Antibody Fv variants against a cyanobacterial MpsC domain protein

The target was the Na+-translocating membrane potential-generating system MpsC domain-containing protein from Cyanophyceae.

Target sequence: MDSSFPTRGQLERTLSQRIQALYRAQLEHRPSQVFCQMFDEKIAIILEDVVTQPEQLLVESGKEELGEKVREELDQALQPQLKDLIEEIVGVEVLDILSNTKIETGRTATVAILASPPSVRNS

Starting Fv, numbered sequentially along each chain: VH: QVELVQSGAEVKKPGESLKISCKGSGYDPDLYWTGWVRQAPGKGLEWMGIIDLRDGDTRYSPSFQGQVTISADKSISTAYLQWSSLKASDTAMYYCATLHILLLKLDYWGQGTLVTVSS VL: DIALTQPASVSGSPGQSITISCTGTSSDIFSKLRISWYQQHPGKAPKLMIYDDSKRPSGVSNRFSGSKSGNTASLTISGLQAEDEADYYCSSNEIVSDEAVFGGGTKLTVL

The predicted pose of the binder on its target:
Amino acid sequence: MDSSFPTRGQLERTLSQRIQALYRAQLEHRPSQVFCQMFDEKIAIILEDVVTQPEQLLVESGKEELGEKVREELDQALQPQLKDLIEEIVGVEVLDILSNTKIETGRTATVAILASPPSVRNS
Amino acid sequence: QVELVQSGAEVKKPGESLKISCKGSGYDPDLYWTGWVRQAPGKGLEWMGIIDLRDGDTRYSPSFQGQVTISADKSISTAYLQWSSLKASDTAMYYCATLHILLLKLDYWGQGTLVTVSS
Amino acid sequence: DIALTQPASVSGSPGQSITISCTGTSSDIFSKLRISWYQQHPGKAPKLMIYDDSKRPSGVSNRFSGSKSGNTASLTISGLQAEDEADYYCSSNEIVSDEAVFGGGTKLTVL
Repeated sequence: MDSSFPTRGQLERTLSQRIQALYRAQLEHRPSQVFCQMFDEKIAIILEDVVTQPEQLLVESGKEELGEKVREELDQALQPQLKDLIEEIVGVEVLDILSNTKIETGRTATVAILASPPSVRNS
Repeated sequence: QVELVQSGAEVKKPGESLKISCKGSGYDPDLYWTGWVRQAPGKGLEWMGIIDLRDGDTRYSPSFQGQVTISADKSISTAYLQWSSLKASDTAMYYCATLHILLLKLDYWGQGTLVTVSS
Repeated sequence: DIALTQPASVSGSPGQSITISCTGTSSDIFSKLRISWYQQHPGKAPKLMIYDDSKRPSGVSNRFSGSKSGNTASLTISGLQAEDEADYYCSSNEIVSDEAVFGGGTKLTVL
């Protein structure tokens, strides 16, 4: 029955909490917030305060292009684990992850594209 | 060193209230939640529920929803398990344990709190 | 709802290998679960032996191994020793679905 499925809100809250923990574990820097919103076969994920101490040092020393390149590489390195985590939580395959980080504001915007809408119960 | 220290054994009568505690130290609260596990005398382990000590987000096993209250005091790294009206069937050992929220495993366990409910 | 079934008891002699099973009701559901195994000596808190089906935490002897196939997970203990005599529980913990469960437990006797 559909009563055995999580609600949309339960999935979104679990995504936010576990994605925050993923970044904390892998980069030793916790984003201050992770906001997740699901719609159809897509998940919007916004992370706040993502810039790590080494990246901040590069930017403050006038090496902004290098800082941006480091961020790009860190984001790419995390994508496989982020994909696996999302798939575990929502129970459907992730087809694509589209992401960009604005180092000067410390925000990452990510959209995950799913193979199908996740199963949820109405509440 | 990770440590979970639970409050002492309790002897109570049916109908009385009770709140037991689990104080944690030595682990990263960004990566761990605190869970409660029940074990009736001579019986197996039963999952009761979990709480994120940072914000009080709580999830209950269906069997225990509405039967107990799980809460936390973040300022002293302490989780609580609470009954408003004890029954004889609440007689059990109660363990707290840390749940790693990425790996979904119960790494560290408290020593247990024995609760005895009898007339 | 998830139910995990274990045999009530198993036994073996020192030096032998034994396997404890943990069976779910449906292989489709069970294949998506992460299975953990816990050891409990009398009067003591449980100790994590295996997580994520087959991984050992630091400090757990390599005599303990875990596997999962179909609707069954297995804990195998090789080179049995007297101190392995304990109760063993499998567990699944799936936070999103509010489903967390322990198997009924298996008493291991070392003869």

Nothing here was measured in the lab; the structures and binding effects are all computational predictions.

The first candidate carried VL R34K, in CDR-L1, and scored above the starting design. The arginine had formed a salt bridge with target E88 while sitting near the positive charge of target R18. Lysine kept both relationships and also packed against E88. The charge was unchanged, so the gain may have come from a better fit of the slimmer side chain. This candidate became the current lead.

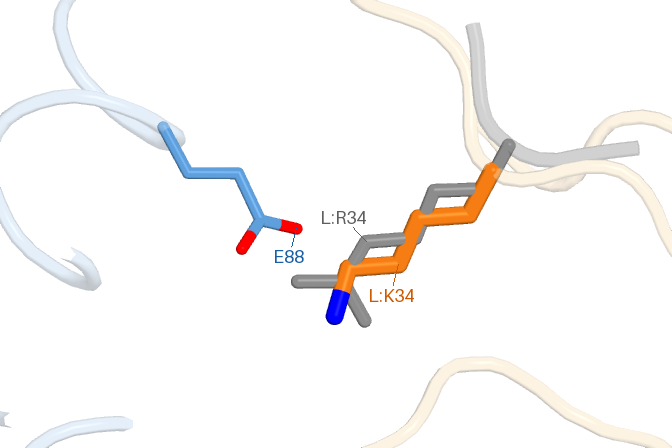
VL R34K beside target E88, with the old side chain in gray, the new one in orange and the target residue in blue. Each close-up shows one of several predicted models, with close polar atoms joined by dashes; a bond that most other predictions lack is treated as absent in the text.

With VH L104V, in CDR-H3, predicted binding was much weaker than for the current lead. Leucine had rested against target R18, whereas the valine variant could not be placed reliably on the target. Valine is shorter and branches closer to the backbone, so it may have lost reach or disturbed the loop. Leucine stayed.

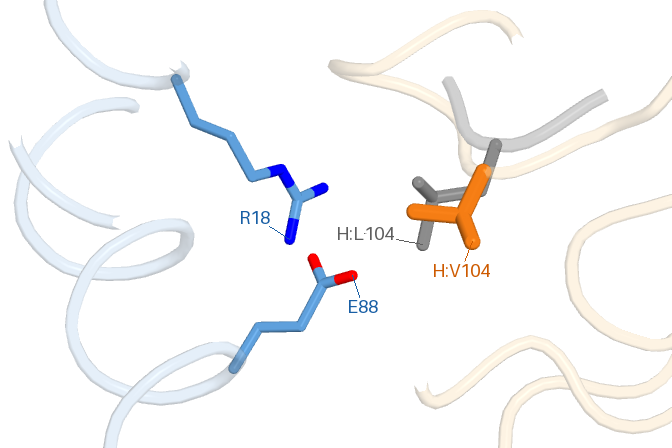
VH L104V with target R18 and E88.

VH I101V, in the same loop, was predicted to strengthen binding. In the current lead, the isoleucine had made a backbone hydrogen bond to target R18. Valine preserved that bond and packed against target R18 and A21, although neighboring VH L102 lost its contact with target L85. Removing a methyl group plausibly let this part of the loop settle more closely on the helix. The swap was carried forward alongside VL R34K.

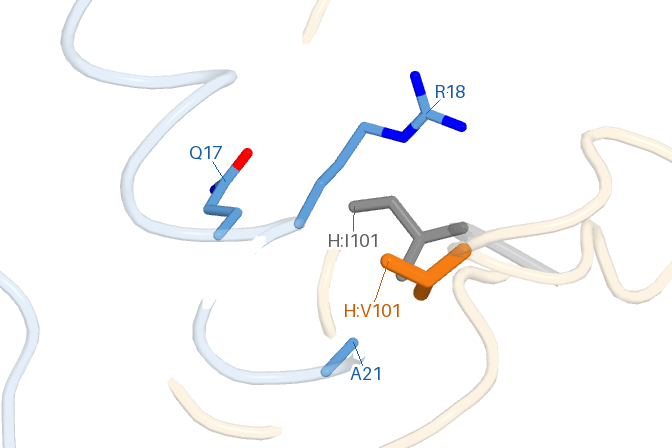
VH I101V with target Q17, R18 and A21.

The same substitution in CDR-L3, VL I95V, scored far below the current lead. Isoleucine had only grazed target T14 and R18, and valine made no lasting contact at all. Elsewhere, VH R59 stopped packing against target R13. Such light contacts hardly explain so large a drop, though the isoleucine may have helped position the surrounding loops. The swap was dropped.

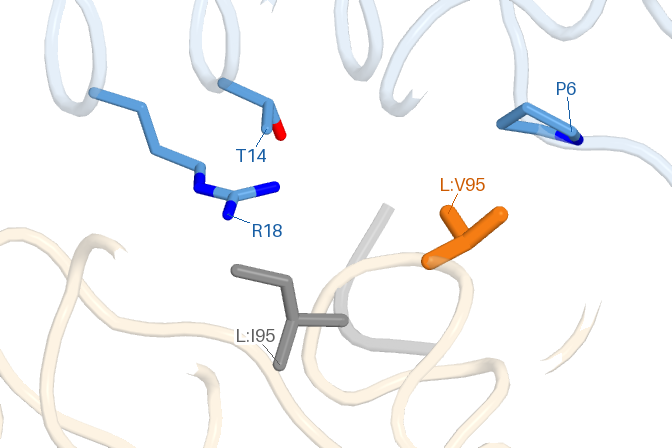
VL I95V with target P6, T14 and R18.

The next candidate, VH D30E in CDR-H1, was much less likely to bind, by the model. Aspartate had packed against target R24 and R30 and formed salt bridges with both. With glutamate, no dependable bound arrangement emerged. Both residues are negative, which suggests that the site was sensitive to where the carboxylate sat and that an extra methylene displaced it. Aspartate was retained.

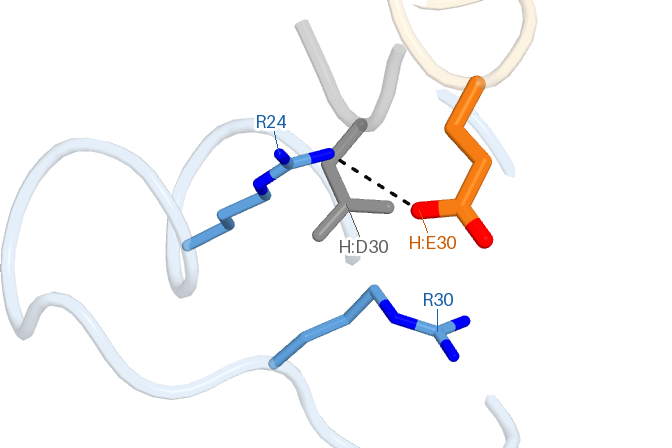
VH D30E with target R24 and R30.

VH R54G, in CDR-H2, left predicted binding essentially unchanged. The arginine had been close to target R30, a pairing of like charges, and glycine had no consistent contact with the target. Removing a repulsion might seem helpful, but perhaps it was mild, or the added flexibility of glycine offset the benefit. The current lead kept its arginine.

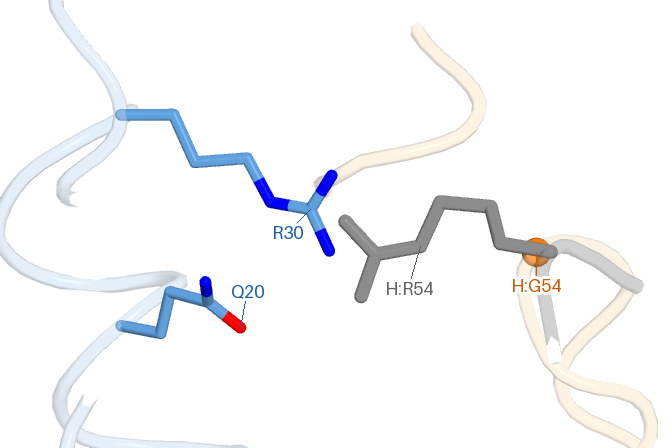
VH R54G with target Q20 and R30.

The candidate with VL S97L, in CDR-L3, was expected to be a far weaker binder. Serine had just brushed target P6, in a loop, while the leucine variant had no trustworthy placement. A position with little contact does not necessarily have room to spare, and the larger, nonpolar side chain may have crowded the target or its own loop. Serine remained.

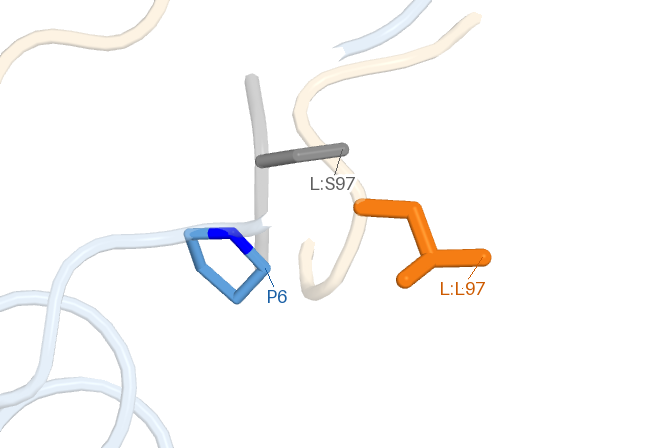
VL S97L with target P6.

Back in CDR-H1, VH L31W was predicted to weaken binding sharply. Leucine had lain against target R24 and A25 on the helix, but with tryptophan the structure of the complex was uncertain. The rigid indole ring was probably too bulky for a surface that leucine already fitted. The current lead was unchanged.

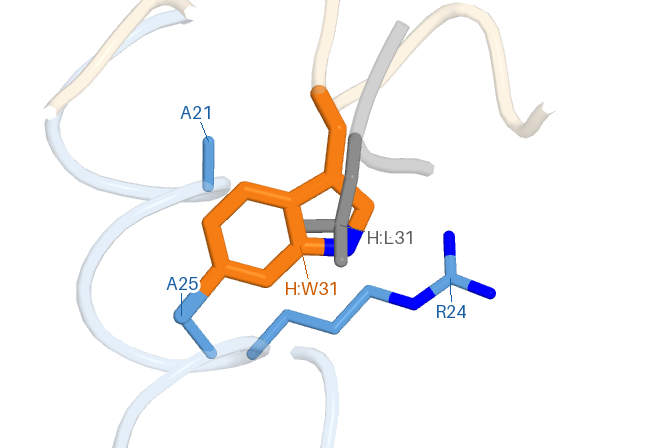
VH L31W with target A21, R24 and A25.

VH L104V came up again, now in a design containing VH V101, and scored far below the current lead. As before, leucine had packed against target R18 and the valine variant gave no reliable complex. Trimming nearby position 101 had evidently not made valine acceptable here, and the swap was again left out.

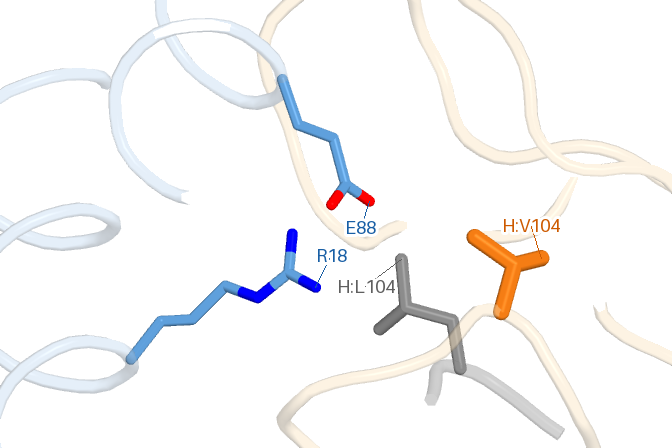
VH L104V with target R18 and E88.

Predicted binding was much weaker with VL V96G, in CDR-L3. Valine had nestled among target P6, L11, T14 and I89, a largely nonpolar patch. Glycine gave up that packing and instead made a backbone-to-backbone hydrogen bond with I89, while VL D98 lost its hydrogen bond to target Q10. The new bond apparently could not replace a well-seated hydrophobic side chain, so valine was kept.

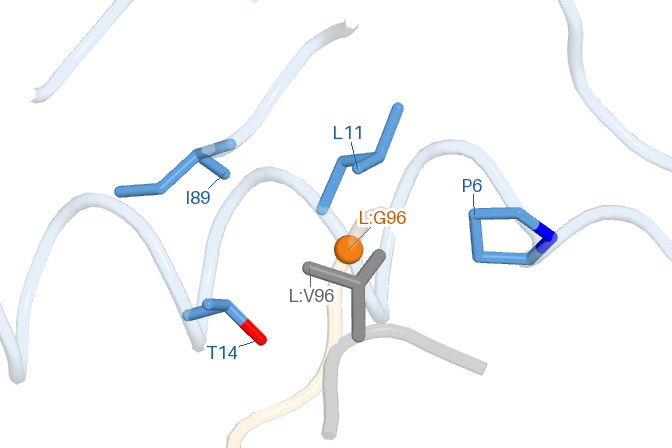
VL V96G with target P6, L11, T14 and I89.

By the model, VH D57Y in CDR-H2 made the Fv far less likely to bind. Aspartate had formed a salt bridge with target R13 and a hydrogen bond with target Q17. The tyrosine variant could not be positioned with confidence. This swap removed a complementary charge and added a large ring, and either change could have been responsible. It was not carried forward.

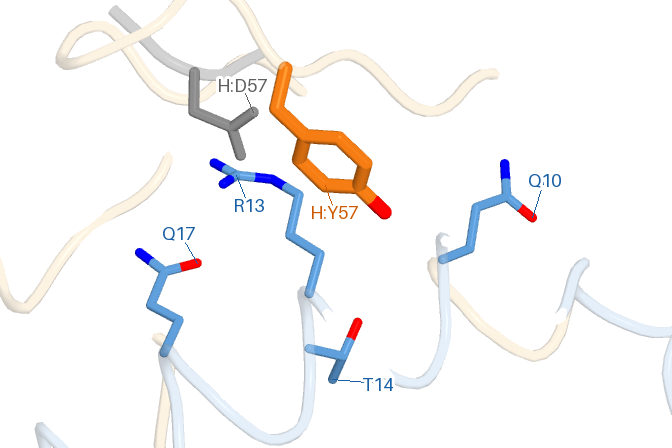
VH D57Y with target Q10, R13, T14 and Q17.

VH D30Y, in CDR-H1, scored below the current lead. Tyrosine packed against target Q20 and R30, but gave up the aspartate's packing on target R24 and its salt bridges to R24 and R30. VH R54 also no longer sat near target R30, yet any relief from that was insufficient. Together with the glutamate result, this suggested that the position needed both negative charge and a short side chain. Aspartate stayed.

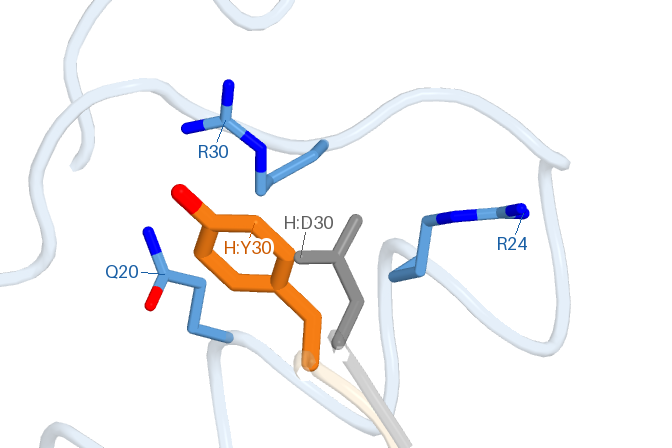
VH D30Y with target Q20, R24 and R30.

With VL N93Y, in CDR-L3, the Fv was expected to be a much stronger binder. Asparagine had made no persistent target contact, and tyrosine only skimmed target R18. The larger changes were around it: VL I95 now packed against target R18 and I89, and VH L102 regained target L85. In exchange, VH R59 lost its hydrogen bond to target T14, VH V101 its packing on target A21, and VH L102 its backbone hydrogen bond to target R18. The ring may therefore have acted indirectly, supporting CDR-L3 and CDR-H3 in a better-packed arrangement. This candidate became the current lead.

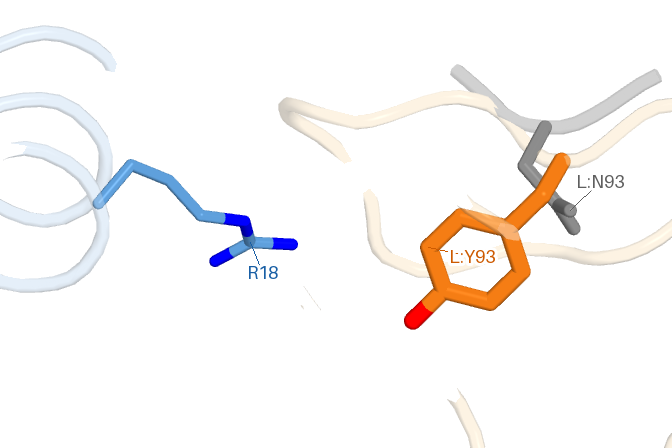
VL N93Y with target R18.

VH L31Q, in CDR-H1, was predicted to weaken binding greatly. In the current lead, leucine had covered target A21, R24 and A25, whereas glutamine retained only A25. A polar amide is probably a poor partner for alanine methyl groups and the aliphatic stem of an arginine. Alongside the tryptophan result, this pointed to a need for a nonpolar side chain of moderate size. Leucine was retained.

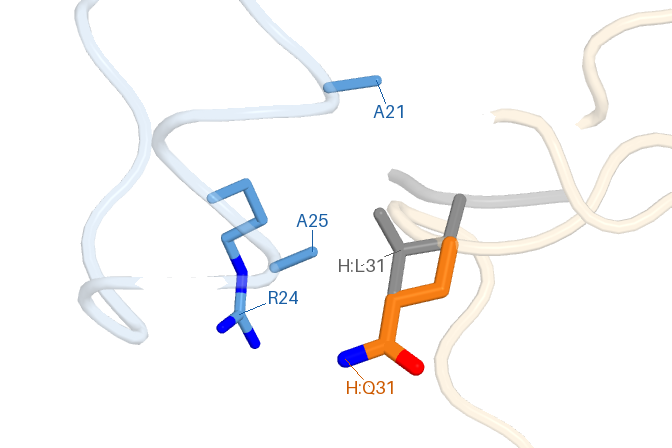
VH L31Q with target A21, R24 and A25.

The best design overall combined VL R34K, VH I101V and VL N93Y. It scored far above the starting Fv, and its interface was modelled with confidence.

Final sequence: VH: QVELVQSGAEVKKPGESLKISCKGSGYDPDLYWTGWVRQAPGKGLEWMGIIDLRDGDTRYSPSFQGQVTISADKSISTAYLQWSSLKASDTAMYYCATLHVLLLKLDYWGQGTLVTVSS VL: DIALTQPASVSGSPGQSITISCTGTSSDIFSKLKISWYQQHPGKAPKLMIYDDSKRPSGVSNRFSGSKSGNTASLTISGLQAEDEADYYCSSYEIVSDEAVFGGGTKLTVL

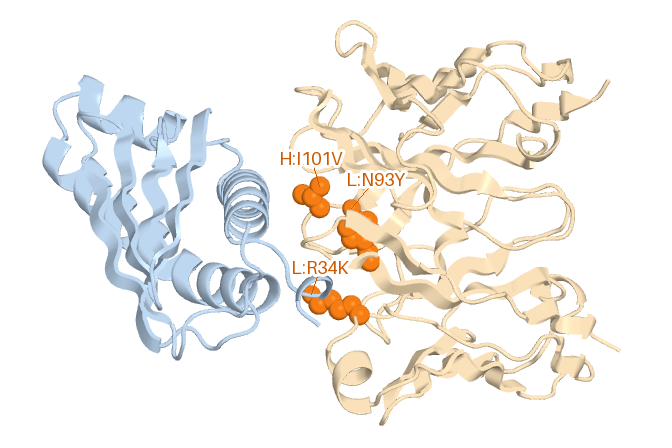
The whole final complex, with the target in pale blue, the Fv in pale orange and the side chains that differ from the start as orange spheres.

The predictions favored a binder that met this target's arginine-rich helical face with well-placed aspartates. In the final model, VH D28 paired with target R24, VH D30 with target R24 and R30, VH D57 with target R13, and VL D98 with target R18. Of these, only VH D30 and D57 were varied, and neither accepted the replacements tried. Opposite the acidic target E88, lysine was preferred to arginine at VL 34.

Around those charges, the predictions favored closely fitted aliphatic side chains: VH L31 on target A21, R24 and A25; VH V101 on target R18; VH L102 across target R18, A21, L22 and L85; VL I95 on target R18, E88 and I89; and VL V96 on target P6, Q10, L11 and I89. They also favored tyrosine at VL 93 and leucine at VH 104, possibly as loop supports, since neither was a main contact in the final model.

The changes to avoid, on these predictions, were shortening VH L104, VL I95 or VL V96, adding bulk at VH L31 or VL S97, making VH L31 polar, and replacing VH D30 or D57 with tyrosine. Removing the like charge at VH R54 brought no predicted gain, and at VH D30 even glutamate was disfavored, so a matching charge appeared to help only when the side chain also fitted.